# Nanobody substitutions against Photobacterium spermine/spermidine acetyltransferase

Target, spermine/spermidine acetyltransferase from Photobacterium: MDQIITLDVAKKEDVQAVYQLEKRLFGDHCYPAFFIRQAYDCWPAGLFVARKVGEVVGYVLCAPQFTNEASVASEGWILALAVDSSVQGKGVGRQLMQAAMERLSGCEKLWLTVHPNNYAKKLYQQLGFIDVEQENDYFGLDQPRVKMLYVAG

Starting nanobody, numbered sequentially along the chain: EVQLVESGGGLVKPGGSLRLSCAASGFTISDYALAWFRQAPGKEREFVSAIPRGGNPYYADSVKGRFTISRDNAKNSLYLQMNSLRAEDTAVYYCAAFRAWNWDRAPLYWGQGTLVTVSS

Here is the predicted structure of the unmutated complex.
Amino acid sequence: MDQIITLDVAKKEDVQAVYQLEKRLFGDHCYPAFFIRQAYDCWPAGLFVARKVGEVVGYVLCAPQFTNEASVASEGWILALAVDSSVQGKGVGRQLMQAAMERLSGCEKLWLTVHPNNYAKKLYQQLGFIDVEQENDYFGLDQPRVKMLYVAG
Amino acid sequence: EVQLVESGGGLVKPGGSLRLSCAASGFTISDYALAWFRQAPGKEREFVSAIPRGGNPYYADSVKGRFTISRDNAKNSLYLQMNSLRAEDTAVYYCAAFRAWNWDRAPLYWGQGTLVTVSS
């Protein structure tokens, strides 16, 4: 009886829906609407959405790292993953991560950050990410992040 | 108006037990991940335990085996059963609610806290 959840590369019209999801999930700590639009424009096919009966219920944003010494990006980032708790237990987070990792499959290294006590770390570890370091003020005072690394191969 | 209100804190001897409650109003907890944090005097607020909407609870290593988190969606409430209490468990305990499954940022809602003092 589970309703079907689909994954797609975001279209332009999904940008507003992703922002609305961000507001619903994170309130005052959501990404601003202009960032979602710029991410959509700057990183083609790096924004994926999950839909349940047409409603966006999750997304992932990924991008290649520009500052690589080579002219071709050898490193990439998973910049955001957000899934509404209402669809928890249906593999949505895993599917979104897999889509982003496939999009960045040309990269030798993939990076992300996560709050040290976020239980989603188990998903990232199952996908092959390992802890590298913790920065206690990554997003400002008392906003710690663990930096995690995936090495292709 | 959205509120999370903790209760059940107090003074307890080492080895004792205490049950904390967190009542939510202004929203329904059924679609939220819920958590307990604590802050001891002079220390950073630290994670204690979380319970996702569905699935297994998660505990900090320092409380695993002694604390049990639970939720009652019908009563719109979150609980923390604390057993085998130690002096280092002394802290203000806060409940928190996250709408995202992967609570990647600050919680949407915090409670005001309830004081637990464990002393001999």

All structures and binding changes described here were computed predictions, not measurements.

1. With A100W on the binder, predicted affinity decreased sharply relative to the starting design. In CDR3, A100 had rested against target L25 and F26 while its backbone hydrogen-bonded to target S85. The candidate had no reliable binding pose, which suggested that tryptophan was too bulky for this position.

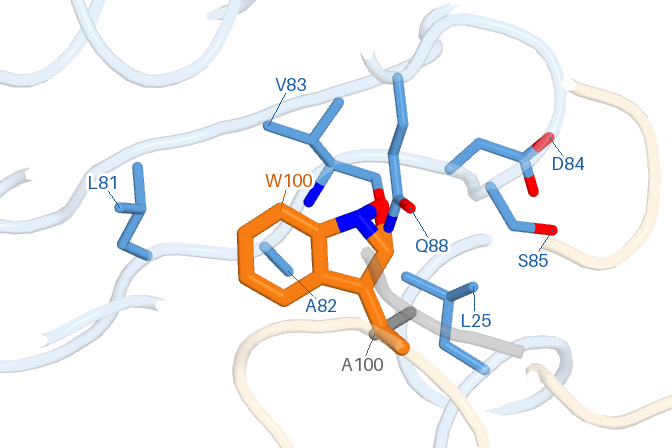
A100W near target L25, V83, D84 and S85, with the old side chain gray, the new one orange and target residues blue. In every panel, a dashed line is a polar contact in that particular model; the text follows the consensus of the predictions, so the two can differ.

2. The P52F+G54D candidate's predicted engagement with the target faded. In CDR2, F52 kept proline's contact with target Y119 and added target Q88, which D54, like the glycine before it, only grazed. Elsewhere, binder D31 lost target S86 and binder W103 lost target N117, possibly outweighing the local gain.

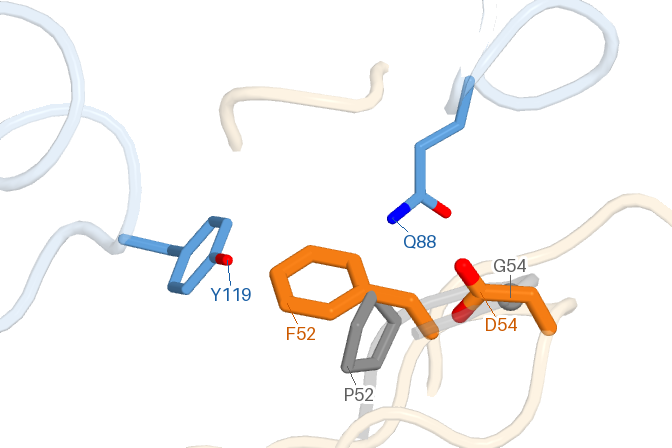
P52F+G54D beside target Q88 and Y119.

3. Swapping in W101Y+R105S+L108I left a far weaker predicted binder. W101 had been packed among target V83, Q88, Y119, A120 and L123. R105 had formed a salt bridge with target E22 and lain against target F26 and Y31, while L108 had covered target L25 and F26. No dependable pose emerged. Shrinking two well-connected CDR3 side chains was a plausible cause, although the substitutions were not separated.

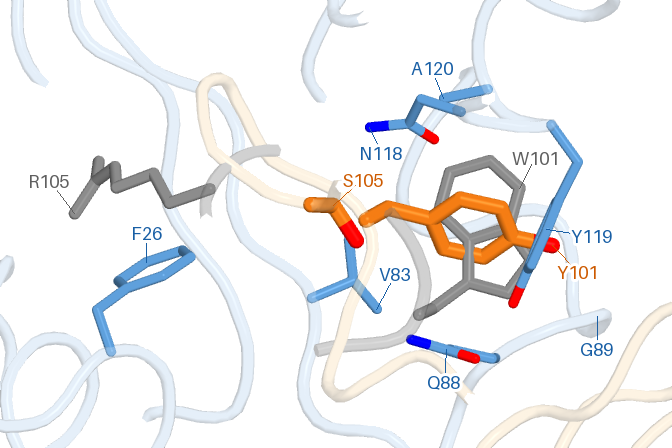
W101Y+R105S with target F26, V83, Q88, Y119 and A120.

4. In silico, A33N+A100L+R105L greatly lowered affinity for the target. A33, in CDR1, had only brushed target S85, whereas A100 and R105 had both packed against target F26. Leucine added bulk at 100 and could not reproduce arginine's salt bridge to target E22 at 105. Either might have mattered, but the complex was too uncertain to tell.

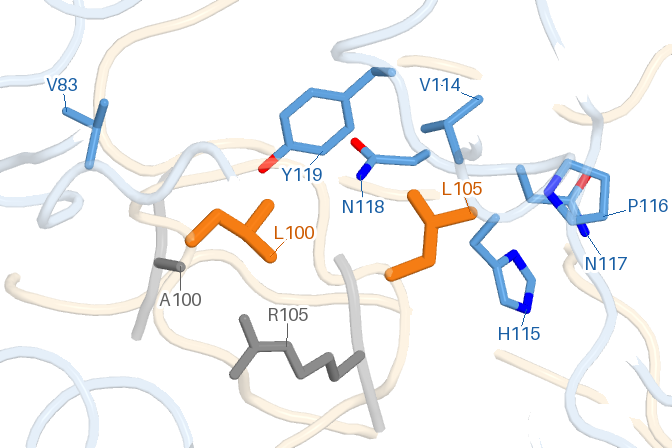
A100L+R105L, overlaid on the earlier design's pose, with target V83 and V114 through Y119.

5. Carrying G55M, the binder was impaired in predicted binding relative to the working design, still the starting sequence. The CDR2 glycine had scarcely reached target Q88, whereas methionine packed against both Q88 and Y119. Binder R53 gained a hydrogen bond to the backbone of target S85, but binder W101 lost target Y119. The added packing may have cost the loop a conformation that glycine allowed.

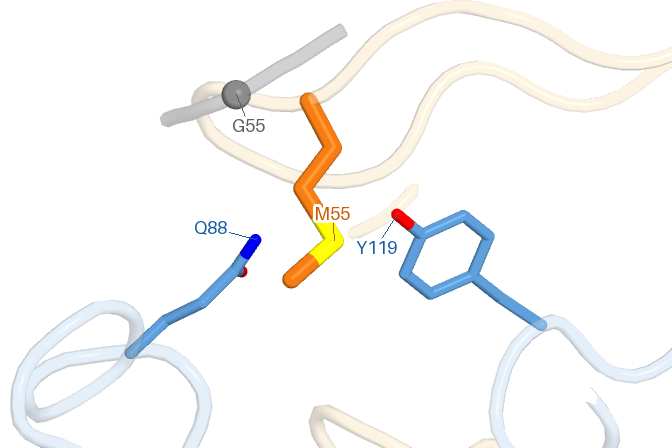
G55M beside target Q88 and Y119.

6. With P52F+N102D on the binder, predicted affinity fell far below that of the working design. P52 had touched target Y119, and N102, in CDR3, had hydrogen-bonded to the backbone of target L81 and V83. Aspartate lacks asparagine's amide hydrogen donor and may have been unable to keep those bonds. The candidate could not be placed with confidence, leaving the cause unresolved.

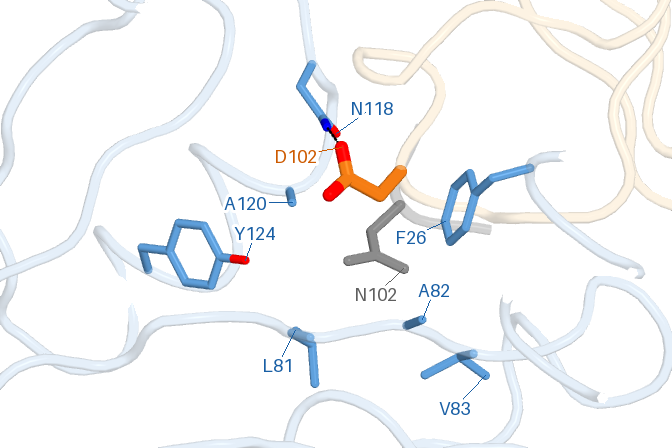
N102D among target L81, V83, N118 and A120.

7. The D31N+R99Q+D104S candidate's modelled engagement faded severely. D31, in CDR1, had contacted target S86. In CDR3, R99 had formed a salt bridge with target D84, and D104 another with target R145. All the replacements were neutral, and no trustworthy pose remained, consistent with a need for at least some of that charge pairing.

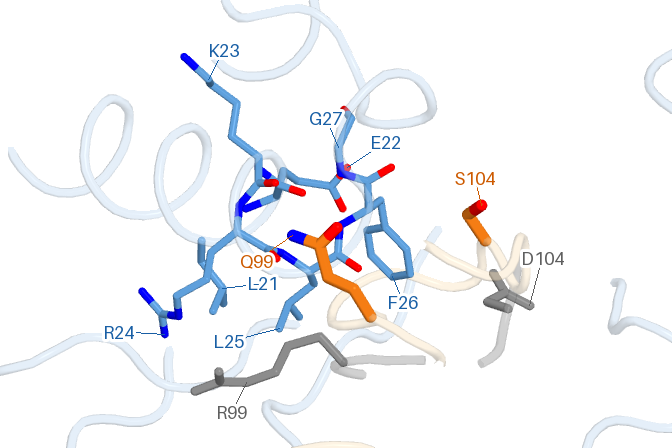
R99Q+D104S, overlaid on the earlier design's pose, with target L21 through G27.

8. Swapping in G54N+N56S+L108A made the nanobody a much weaker binder in the prediction. G54 had made only glancing contact with target Q88, and N56 had no consistent partner, but L108 had packed against target L25 and F26. Uncovering that hydrophobic patch was the simplest explanation, though the pose was uncertain and the CDR2 substitutions could also have contributed.

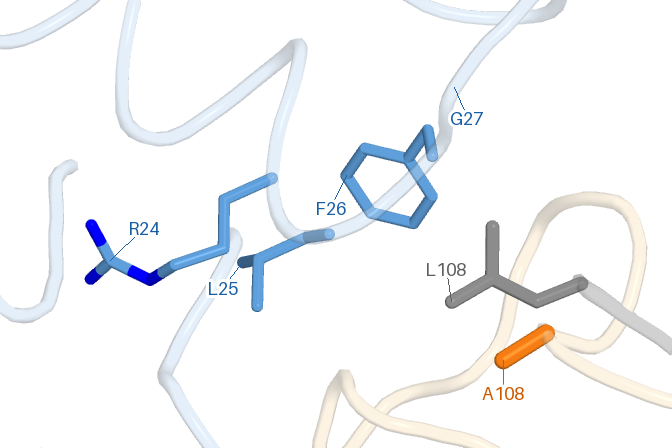
L108A beside target R24, L25, F26 and G27.

9. In silico, Y58D+D104E lowered affinity. In CDR2, D58 stayed against target Y119 and replaced tyrosine's packing on target K122 with a salt bridge. E104 kept the salt bridge to target R145 and gained a hydrogen bond to target N118, but its backbone no longer bonded to R145. The new polar contacts apparently did not make up for losing the aromatic ring, the shorter acid's geometry, or both.

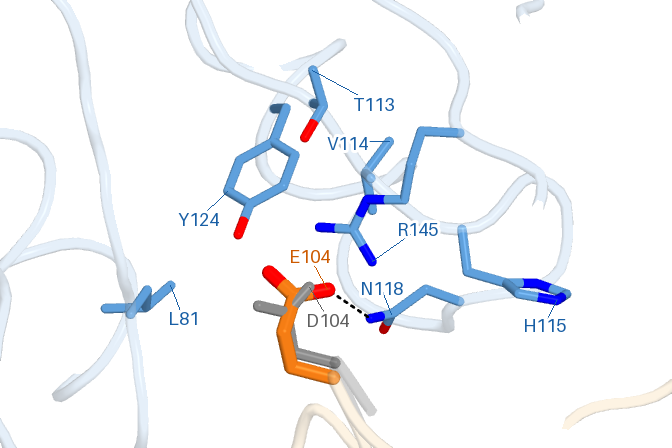
D104E with target H115, N118 and R145.

10. Carrying R53V+G54D+A106P, the binder improved in predicted binding and became the working design. V53 packed against target S85, replacing arginine's packing and hydrogen bond at target S86. D54 made fuller contact with target Q88, and P106 kept alanine's contact with target H29. Valine may have fitted CDR2 better, or proline may have stiffened CDR3. No single substitution could be credited, and G54D had also been part of the weaker candidate 2.

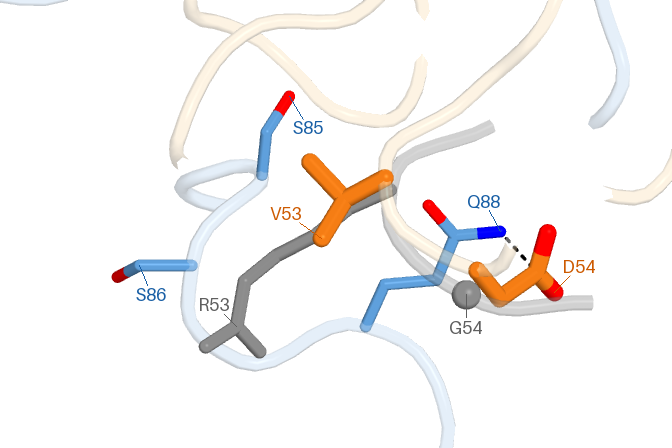
R53V+G54D beside target S85, S86 and Q88.

11. With A33T+N102D on the binder, predicted affinity increased, and both substitutions were carried forward. T33, like alanine, hardly touched target S85. D102 gave up the bonds to the backbone of target L81 and V83, instead hydrogen-bonding to target N118 and packing against N118 and A120. Binder W101 gained target L81, while binder Y58 and D104 gained hydrogen bonds to target Y119 and the H115 backbone, respectively. The contrast with candidate 6 suggested that the effect of N102D depended on the surrounding sequence.

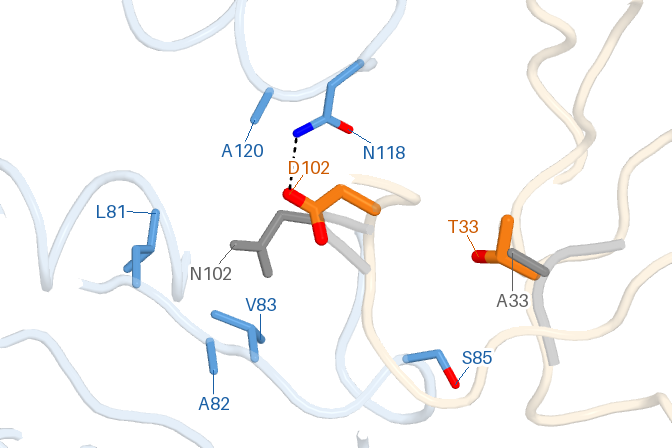
A33T+N102D with target L81, V83, S85, N118 and A120.

12. The A100L+W101I candidate's computed engagement dropped steeply. L100 still packed against target L25 and F26. I101 held on to target V83 and Q88 but lacked tryptophan's reach to L81, Y119, A120 and L123. Binder D54 and Y58 also lost their hydrogen bonds to target Q88 and Y119. Removing the broad indole ring probably mattered, although the larger residue at 100 might have added strain.

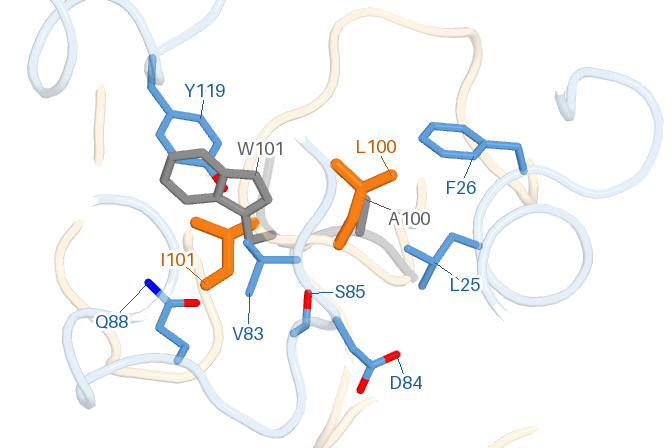
A100L+W101I with target L25, F26, V83, Q88 and Y119.

13. Swapping in P57T+F98E+D102N left a far weaker predicted binder. Position 57 had no lasting target contact before or after. F98 had skimmed target S85, and E98 also brought a charge to the edge of hydrophobic target L25 and F26. N102 returned to the backbone of target L81, giving up N118 and A120. Binder T33, A50 and P52 gained packing on target Y119, but binder D31, D54 and Y58 lost hydrogen bonds. The reversal at 102 or the loss of an aromatic residue at the base of CDR3 could each have been responsible.

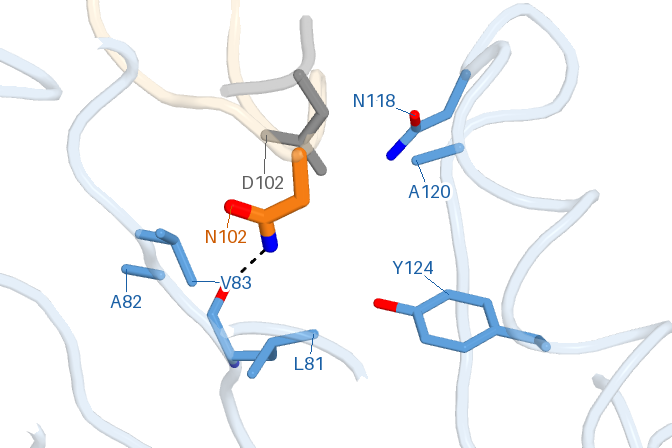
D102N among target L81, V83, N118 and A120.

14. In silico, P52F raised affinity, and it joined the working design. Proline had packed against target Q88, and the phenyl ring spanned both Q88 and Y119. Binder Y58 gained packing on target K122, while binder D54 lost its contacts with Q88. The aromatic packing appeared to be worth that trade. P52F had accompanied losses in candidates 2 and 6, so its benefit probably relied on substitutions adopted since.

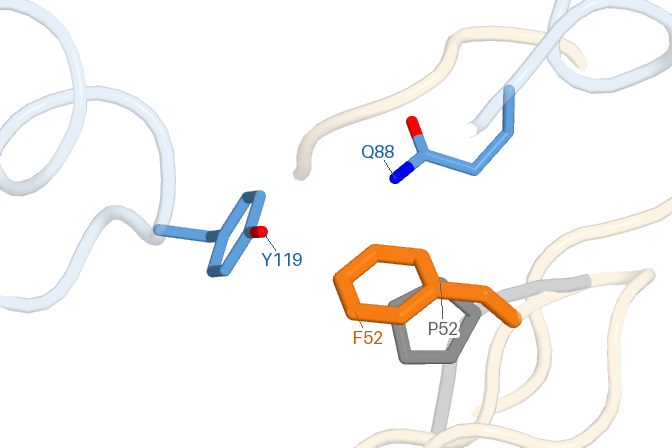
P52F beside target Q88 and Y119.

15. Carrying F98E+R99K+D104T, the binder was severely impaired in predicted binding relative to the working design. F98 had made little target contact, but R99 had paired with target D84 and packed against target R24 and L25. D104 had linked target H115, N118 and R145. Lysine kept the charge at 99 without arginine's hydrogen-bonding geometry, and threonine could not form a salt bridge. With no credible pose, these effects could not be separated from that of F98E.

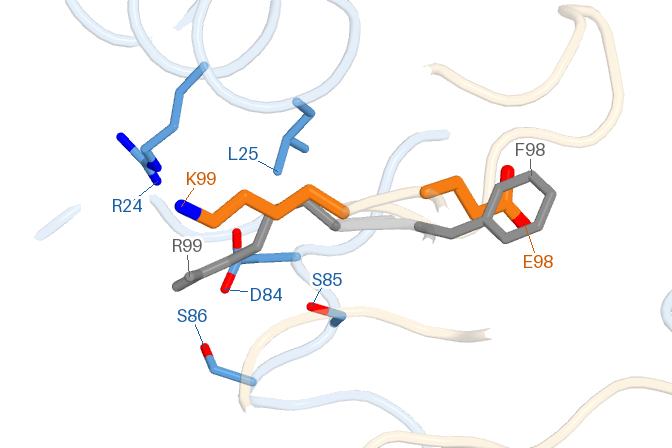
F98E+R99K with target R24, L25, D84 and S85.

The best design overall was candidate 14, which carried A33T+P52F+R53V+G54D+N102D+A106P. It had a confidently modelled interface and was predicted to bind far better than the starting nanobody.

Final sequence: EVQLVESGGGLVKPGGSLRLSCAASGFTISDYTLAWFRQAPGKEREFVSAIFVDGNPYYADSVKGRFTISRDNAKNSLYLQMNSLRAEDTAVYYCAAFRAWDWDRPPLYWGQGTLVTVSS

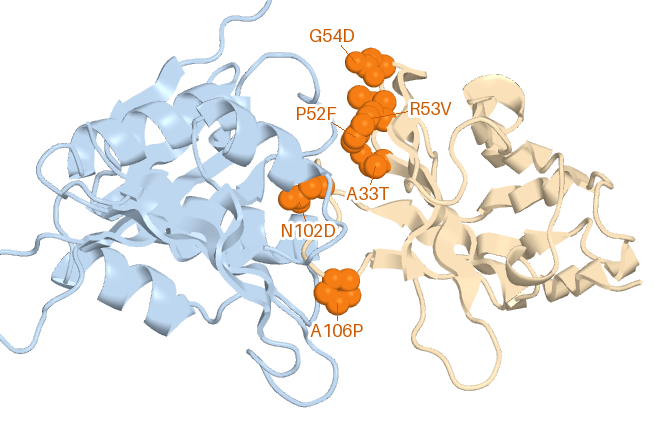
The final complex, with the target pale blue, the binder pale orange and the side chains that differ from the start as orange spheres.

The predictions favored an interface carried by CDR3. Its nonpolar core was a small A100 and a hydrophobic L108 against target L25 and F26, with a large aromatic W101 among target L81, V83, Q88, A120 and L123. Around it, binder R99, D104 and R105 supplied charges complementary to target D84, R145 and E22, respectively. In the later designs, binder D102 engaged target N118 and P106 lay against target H29. CDR2 did best with aromatic F52 and Y58 on target Y119 and a compact V53 on target S85.

The predictions disfavored bulk at binder position 100 and methionine at 55. They also disfavored combinations that shrank W101 or L108, neutralized the salt-bridging residues or put glutamate at 98, although those effects were never isolated. Context mattered as well: P52F+N102D fared very poorly on the starting sequence, yet both substitutions belonged to the best predicted binder.